The target is an aromatic ring hydroxylase from Spirochaetota.

Target sequence: MAMASDQDIEDALYDVIDPELNMNIVDLGLVYRTHVAEGNIAEVDFTLTYPGCPLGDSIAADIVAQIKKQTDVTEVRANIVWHPPWSHEMMSENARLLMGYPI

Starting nanobody, numbered sequentially and not by an antibody scheme: QVKLQQSGGGLVQPGGSLRLSCAASESVLSKYTVGWYRQAPGNQRELVATINRRGLAGYADSVKGRFTISRDNAKNTVYLQMNNLEPGDTAVYYCNLERLFALGRTPNYWGQGTQVTVSS

In silico complex, binder last:
């Protein structure tokens, strides 16, 4: 069984939606790192739009669910990280167009 | 090194249609968000359409309902269908590949530009 690639993980993350913003977390710029470690283990470092956002656990759970659904990884480790702090500059131009933010 | 080859521009009357194409030199299109930009004389380059790797498209207000971006990963090509063209759409159009993943670092690749002229 082939190991999942970083692109496979990234593709699954496009289906993880921030429920307050109704936008995928990749286009929001919330995904800071992906890695497939030895043993076919997916690691994802992600952030939230502000400290204290109550959605951390639900987004982490959806990350795990989508990656397990779409890839053959053995384990998913979704880690909330806070540095660097998120800002609107991290959003894709696609997200900015759809949400009405300046380009 | 990815190279982008554009085609499909030209002169058209108001109300007409054109389809722009942007073909990548390597089978890597699936890794990128694609943007179409335009630049008219005396203006800054502006983003008019984007499509992410999953097919989610966004449009500038000035082109909504008239332009459609699409991608064909099997042909390694992106298209911009431009309908109901207006003189204000006259510009050089550029396709762009960007990767907006992992802390927002984005190597950008630009096509050579295609002139679109809308004139009666």
């Amino acid at each position: 069984m082939a190991m999942a690639s970083d692109q496979d993980i990234e593709d699954a993350l496009y289906d993880v939606i921030d429920p307050e913003l109704n936008m995928n977390i990749v286009d929001l710029g919330l995904v800071y790192r992906t890695h497939v470690a030895e043993g076919n283990i997916a690691e994802v470092d992600f952030t939230l739009t502000y400290p204290g956002c109550p959605l951390g656990d639900s987004i982490a759970a959806d990350i795990v669910a989508q990656i397990k659904k779409q890839t053959d990884v053995t384990e998913v480790r979704a880690n909330i990280v806070w540095h660097p702090p998120w800002s609107h500059e991290m959003m894709s131009e696609n997200a900015r167009l759809l949400m009405g933010y300046p380009i | 090194q990815v190279k982008l080859q554009q085609s499909g521009g030209g002169l058209v009357q108001p109300g007409g249609s054109l389809r722009l194409s942007c073909a990548a030199s390597e089978s890597v299109l699936s890794k990128y968000t694609v943007g179409w930009y335009r630049q008219a004389p005396g203006n800054q380059r502006e983003l008019v359409a984007t499509i992410n790797r999953r097919g989610l498209a966004g449009y500038a207000d000035s082109v909504k309902g008239r332009f459609t971006i699409s991608r064909d990963n099997a042909k390694n090509t992106v298209y911009l269908q431009m309908n109901n063209l207006e003189p204000g759409d006259t510009a050089v159009y550029y396709c762009n590949l960007e990767r907006l993943f992992a802390l927002g670092r984005t190597p950008n690749y630009w096509g050579q530009g295609t002139q679109v002229t809308v004139s009666s």

All structures and effects described here are model-based predictions, and none has been tested by experiment.

## Mutant 1: A57K and G58K

Do A57K and G58K together impair binding to the target? Yes, predicted binding is severely impaired, and the starting design remains the incumbent. In the binder's CDR2, A57 and G58 only graze the target helix carrying N94 and L98. With the lysines in place, no reliable binding arrangement emerges. Long, charged side chains may be hard to fit so near that helix, though either edit could be responsible.

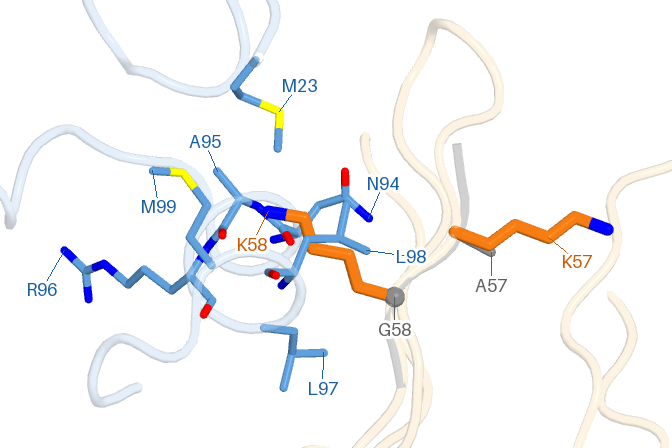
A57K and G58K are laid onto the earlier pose near target N94, L97 and L98, with old side chains gray, new ones orange and target residues blue. Here and below, any dashes link polar atoms that lie close in one sampled model; some don't hold up in repeat predictions, and the text doesn't count them.

## Mutant 2: L56H

Does the L56H mutant gain or lose affinity for the target? It loses predicted affinity and is set aside. The binder's L56, in CDR2, rests against target M23 and L98, while its backbone hydrogen-bonds to target N94. Histidine keeps the backbone bond but gives up the packing, which suggests that a polar ring is a poor partner for these greasy side chains.

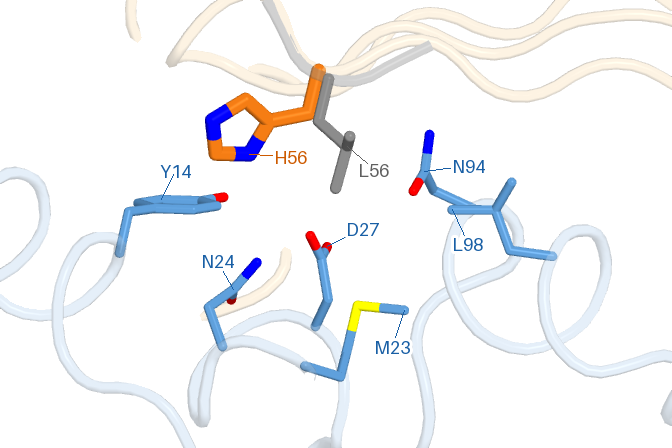
L56H is shown with target M23, N94 and L98.

## Mutant 3: S30H and L100E

Are S30H and L100E tolerated together without loss of affinity? No, the model predicts a loss, and the incumbent stays. In CDR1, H30 turns a faint contact with target Q7 into a hydrogen bond. In CDR3, E100 lies against target S92 as leucine did, and the binder's R54 adds hydrogen bonds to target Q70 and the D11 backbone. These contacts do not explain the decline. An added negative charge may be unwelcome on this acidic target, but the pair cannot be separated.

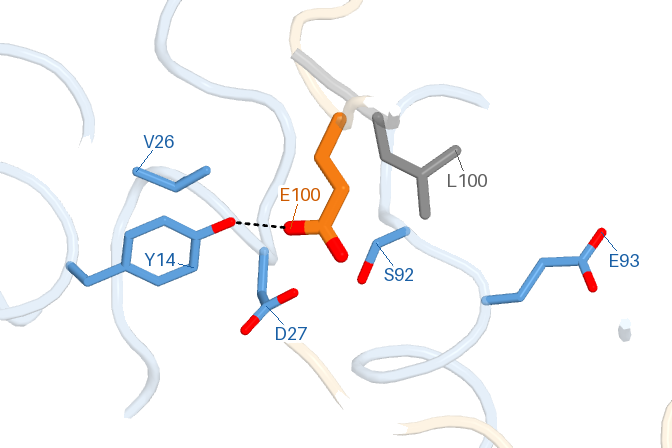
L100E is shown with target D27, S92 and E93.

## Mutant 4: L56E

Does L56E impair binding? Yes, binding is predicted to weaken, so leucine stays. Glutamate still meets target L98, but it loses the packing on target M23 and the backbone bond to N94, and it brings a negative charge close to target D27. An unfavorable pairing between binder E98 and target E93 disappears, evidently without compensating. Together with L56H, this suggests that the position prefers a hydrophobic side chain.

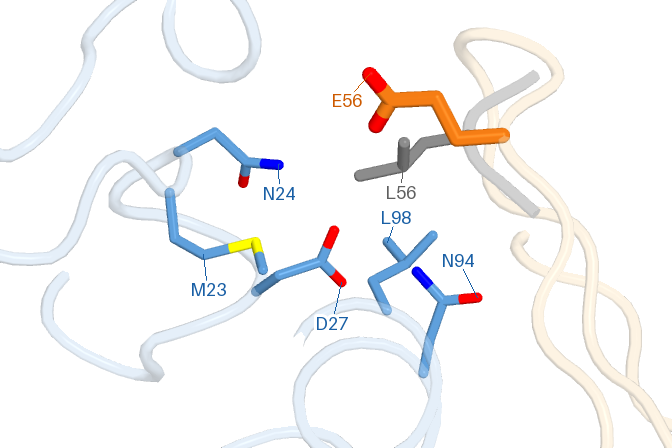
L56E is shown with target M23, D27 and L98.

## Mutant 5: L103E

Does the L103E mutant gain affinity or lose it? It is predicted to lose affinity and is dropped. The binder's L103, in CDR3, lies against the rings of target Y32 and P84. Glutamate leaves that patch and only brushes target T34, while binder R54 gains hydrogen bonds to target Q70 and the D11 backbone. A carboxylate is probably ill suited to a largely nonpolar surface, where it would shed water without finding a partner.

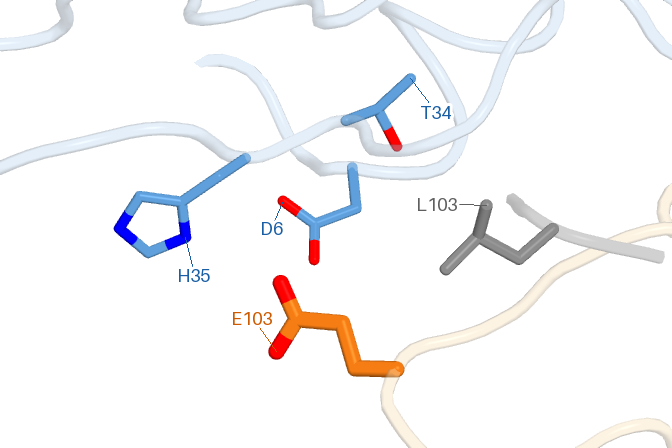
L103E is shown near target D6, T34 and H35, with the old binder laid onto the new pose.

## Mutant 6: E98H and F101Y

Can the binder take E98H and F101Y without losing affinity? No, computed affinity falls, and neither CDR3 edit is kept. H98 removes the like-charge pairing with target E93 but finds no lasting contact of its own. F101 nestles among target E10, V26, V31 and T34, whereas tyrosine retains only E10. Binder R99 gains a hydrogen bond to target Q7. The lost packing is a plausible cause, although the histidine may also contribute.

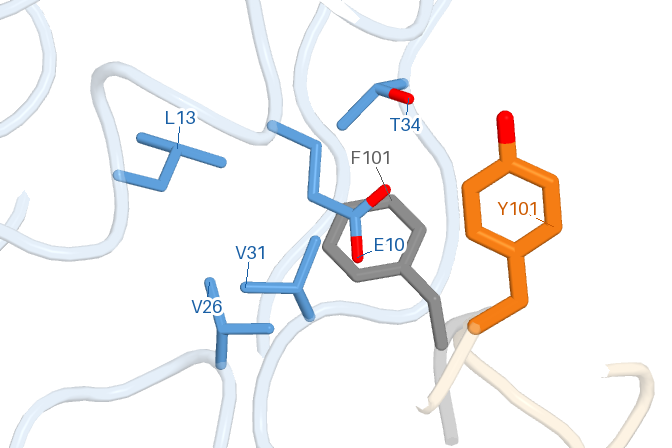
F101Y is shown with target E10, V26, V31 and T34.

## Mutant 7: N52T

Does N52T weaken binding? Yes, predicted binding suffers, and the incumbent holds. The binder's N52, in CDR2, hydrogen-bonds to target D27; the shorter, branched threonine loses that bond and merely skims target L98. Other contacts rearrange: binder R99 gains a salt bridge to target D11, while binder R53 loses its bridge to target E10 and binder L56 its backbone bond to target N94. The asparagine's reach to D27 probably helps position the loop.

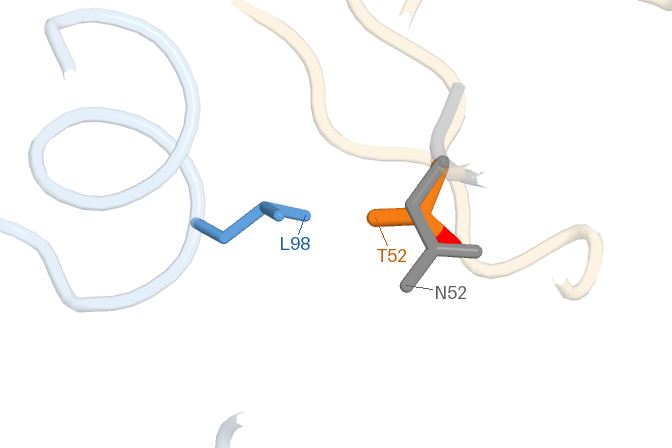
N52T is shown near target L98, with the old binder laid onto the new pose.

## Mutant 8: R54Y and R99W

Does the mutant with R54Y and R99W gain or lose affinity? It loses a great deal in the prediction and is discarded. In CDR2, R54 lies on target Y14 and forms a salt bridge with D15; in CDR3, R99 bridges to target E10. The aromatic replacements yield no dependable pose. Trading positive charges for bulky rings beside an acidic surface is a likely reason, but neither edit can be singled out.

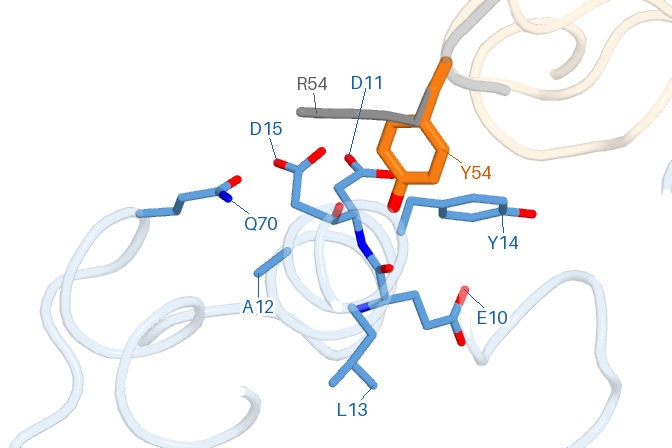
R54Y is laid onto the earlier pose near target D11, Y14 and D15.

## Mutant 9: R54Q

Is R54Q tolerated without loss of affinity? Yes, predicted affinity even improves, and this mutant becomes the incumbent. The pose shifts, and position 54 leaves target Y14 and D15 for a neighboring loop. There glutamine packs against target I17 and M23 and hydrogen-bonds to both the backbone and side chain of N24. Its neutral amide, which can donate and accept hydrogen bonds, seems well matched to that loop.

Elsewhere, binder K31 and R99 gain salt bridges to target D11, binder R53 and R99 lose theirs to target E10, and binder F101 leaves target V31. The benefit may belong to the whole rearrangement.

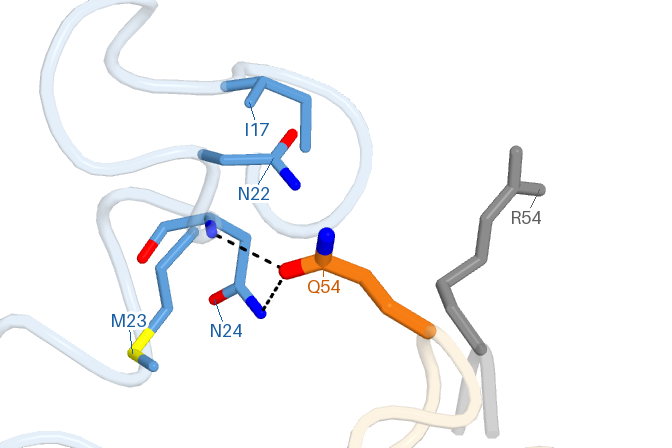
R54Q is shown with target I17, M23 and N24, with the old binder laid onto the new pose.

## Mutant 10: F101Y

Does F101Y alone impair binding? Yes, modelled binding is weaker, so phenylalanine stays. In the shifted pose, either ring at this CDR3 position lies against target Q7 and E10. The differences appear at binder Q54, which loses its packing on target I17 and its bond to the N24 backbone, and bonds to the Y14 backbone instead. The added hydroxyl may disturb how the binder sits, but the local contacts do not show how.

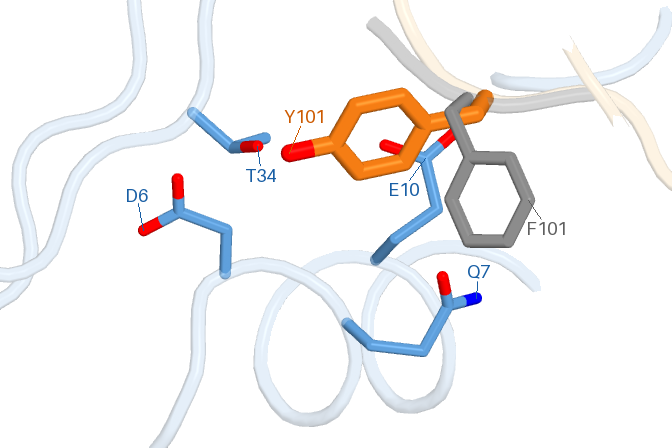
F101Y is shown with target Q7, E10 and T34.

## Mutant 11: A57T and L103Y

Do A57T and L103Y together raise or lower affinity? They raise predicted affinity, and both enter the incumbent. In CDR2, T57 only grazes target L98, as alanine did. In CDR3, Y103 makes light contact with target V31 and Y32, where leucine packed against Y32. Binder E98 gains a hydrogen bond to target S92, which may help. The edited side chains themselves offer little explanation, and neither can claim the credit.

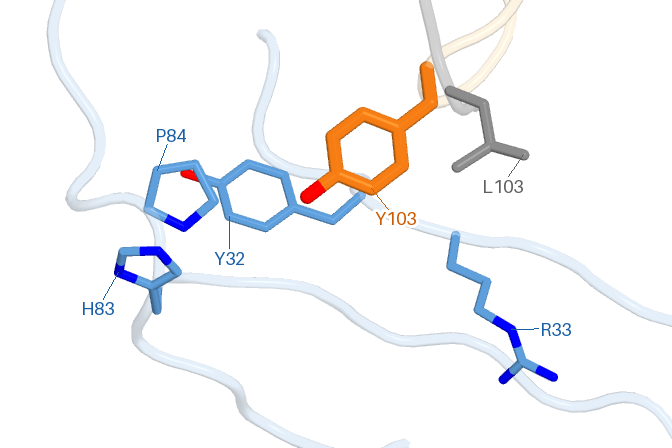
L103Y is shown with target Y32, R33 and P84.

## Mutant 12: Q54I

Is Q54I tolerated without loss of affinity? No, predicted affinity drops sharply, and glutamine is retained. Isoleucine cannot make glutamine's hydrogen bonds to target N24. It also loses the packing on target I17 and M23, leaving only a faint contact with N22. Binder K31 and R53 lose their salt bridges to target D11, and binder N52 its bond to target D27. The amide therefore appears to anchor a wider polar network.

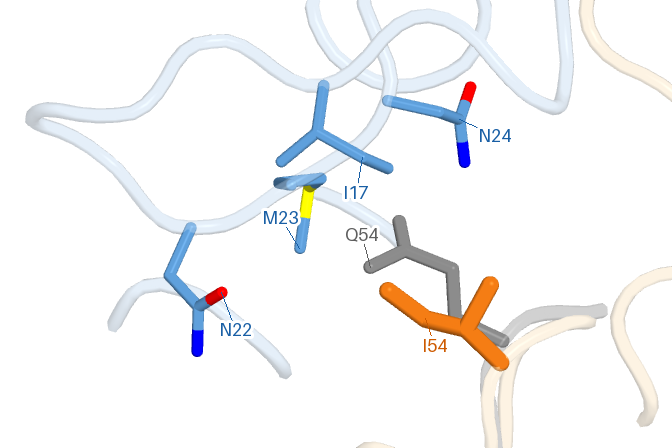
Q54I is shown with target I17, N22, M23 and N24.

## Mutant 13: L100G

Does L100G impair binding? No, it improves predicted binding and gives a new incumbent. Glycine surrenders leucine's packing on target S92 but keeps the backbone hydrogen bond to target Y14. Binder R99 regains its salt bridge to target E10, and binder Y37 and E98 gain contacts with target N94. Binder F101 and A102 lose some packing. Removing the side chain may let CDR3 settle more comfortably, with the backbone supplying the useful contact here.

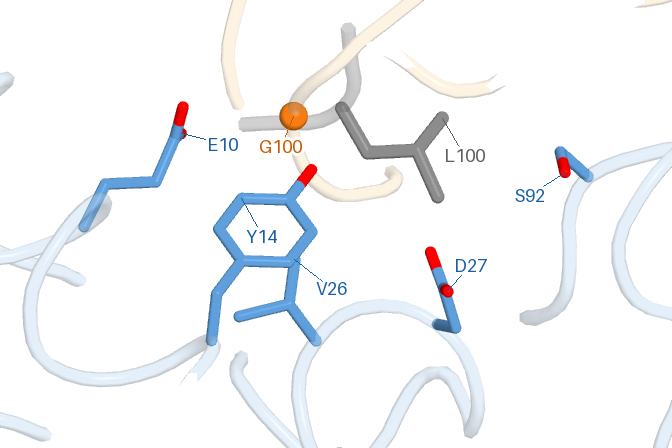
L100G is shown with target E10, Y14 and S92.

## Mutant 14: Y103G

Does the Y103G mutant gain or lose affinity? Neither; computed affinity is about the same, and the incumbent keeps its tyrosine. By now Y103 rests against target Y32 and P84. Glycine makes no persistent contact, while framework residue Y37 of the binder gains a hydrogen bond to target E93. Either that bond compensates or the packing is worth little. The earlier loss with L103E may thus owe more to added charge than to lost contact.

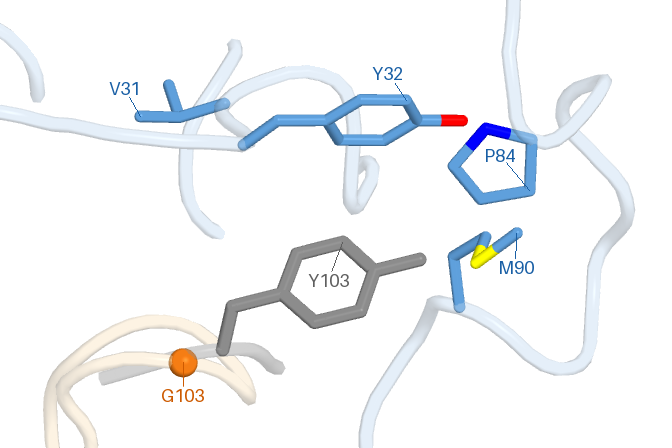
Y103G is shown with target V31, Y32 and P84.

## Mutant 15: N96H

Is N96H tolerated without loss of affinity? Yes, predicted affinity is essentially unchanged, though the edit is not carried forward. At the base of the binder's CDR3, asparagine and histidine both just brush target N94. Binder Y37 again picks up a hydrogen bond to target E93, with no clear benefit. Position 96 seems too peripheral for this exchange to matter.

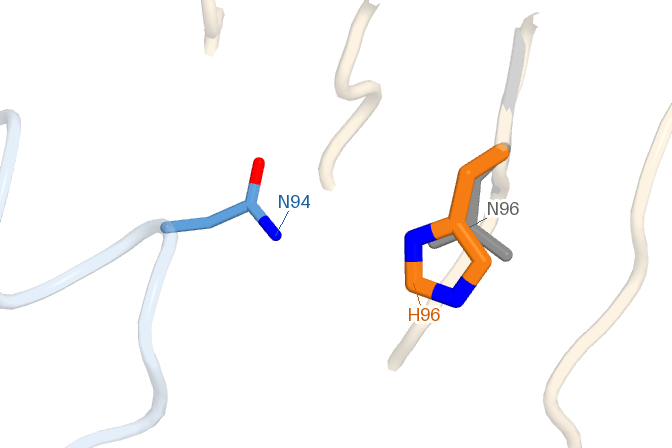
N96H is shown beside target N94.

## Mutant 16: T50D and F101Y

Do T50D and F101Y together impair binding? Yes, binding is expected to weaken, and the incumbent stands. In CDR2, aspartate preserves threonine's packing against target N94, L97 and L98 but loses the hydrogen bond to N94 and puts a charge beside the leucines. In CDR3, F101 now spans target E10, V31, Y32, R33 and T34, while Y101 holds no stable contact. Either change could account for the decline.

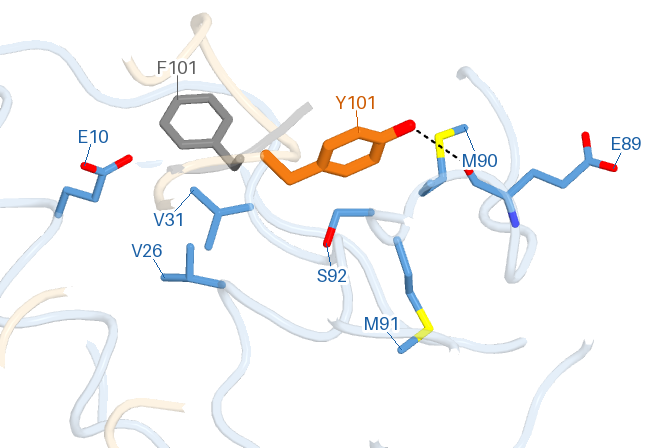
F101Y is shown with target E10, V26, V31 and M90.

## Mutant 17: G35L and R53Q

Does the mutant with G35L and R53Q gain or lose affinity? It loses heavily in the model and is set aside. In CDR1, G35 lightly touches target N94, and leucine makes no lasting contact. In CDR2, Q53 still lies on target Y14 but lacks arginine's salt bridge to D11. Binder Y37 and L47 also lose contact with target N94, gaining target E93 and I103 respectively. The missing charge and the new bulk are both plausible causes.

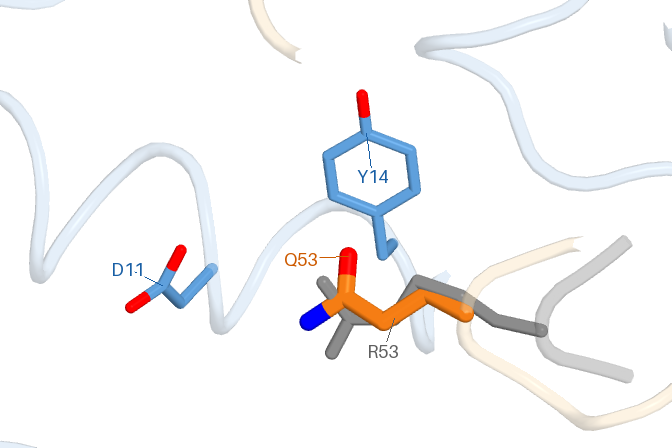
R53Q is shown with target D11 and Y14.

## Mutant 18: R53W

Is R53W tolerated without loss of affinity? No, the predicted loss is large, and arginine stays. Tryptophan packs against target Y14 and D15 and hydrogen-bonds to D15, but the salt bridge to target D11 is gone. Binder F101 also loses its packing on target Y32 and R33. Both replacements at position 53 keep Y14 and forfeit D11, which suggests that packing cannot substitute for the positive charge.

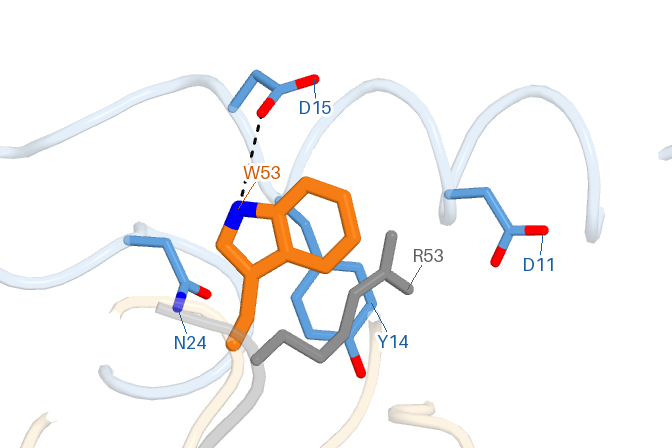
R53W is shown with target D11, Y14 and D15.

## Mutant 19: T33S and F101Y

Do T33S and F101Y together impair binding? No, predicted binding is left about intact, and the incumbent is unchanged. In CDR1, serine reduces threonine's packing on target N94 to light contacts with N94 and D27. Y101 loses its packing on target E10, stays against V31, Y32 and R33, and hydrogen-bonds to the backbone and side chain of T34. Binder Y37 exchanges target N94 for E93. Tyrosine may be acceptable here because its hydroxyl finds partners, though the accompanying edit leaves that uncertain.

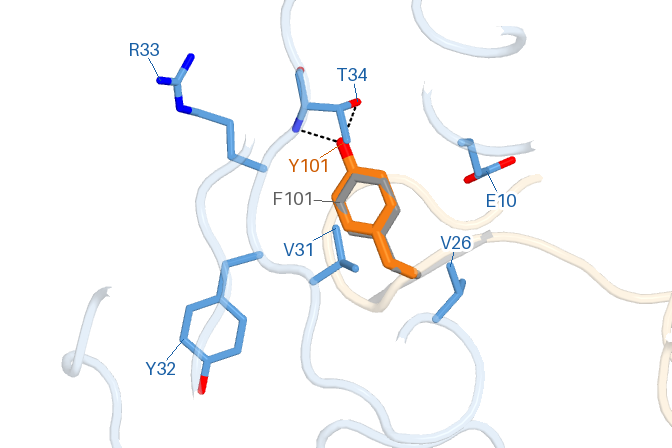
F101Y is shown with target V31, Y32, R33 and T34.

## The final design

Which design comes out on top? It is mutant 13, carrying R54Q, A57T, L100G and L103Y. It is predicted to bind far better than the starting nanobody, and its interface is modelled with confidence.

Final sequence: QVKLQQSGGGLVQPGGSLRLSCAASESVLSKYTVGWYRQAPGNQRELVATINRQGLTGYADSVKGRFTISRDNAKNTVYLQMNNLEPGDTAVYYCNLERGFAYGRTPNYWGQGTQVTVSS

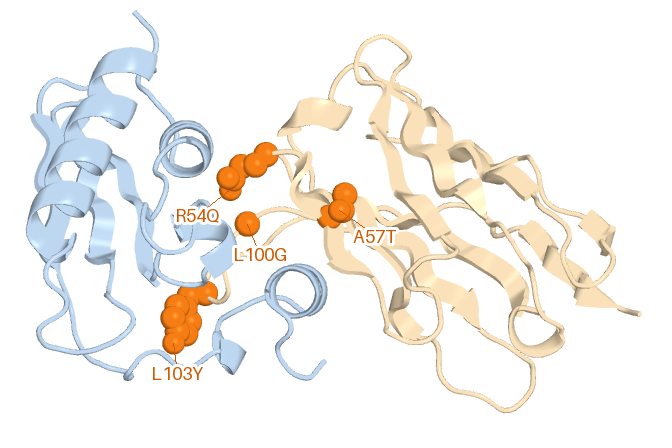
The whole final complex shows the target in pale blue and the binder in pale orange, with side chains that differ from the start as orange spheres.

What does this target want from a binder? The predictions favor positive side chains facing the target's acidic helix: binder K31, R53 and R99 all pair with target D11, and R99 also reaches E10. The evidence is clearest for R53. They also favor amides in CDR2, with N52 bonding to target D27 and Q54 to the loop around target N24.

In CDR3, the predictions favor glycine at 100, whose backbone bonds to target Y14, and phenylalanine at 101 against target E10 and V31 through T34. No mutant with tyrosine at 101 improves on its incumbent, while position 103 accepts tyrosine or glycine. Binder T33, Y37, L47, T50 and E98 gather around target N94, although their individual contributions are untested.

The predictions disfavor glutamate at binder positions 56 and 103, histidine in place of the hydrophobic L56, threonine at 52, isoleucine at 54 and paired lysines at 57 and 58. They also argue against giving up the charge at 53, even for a ring that makes additional contacts.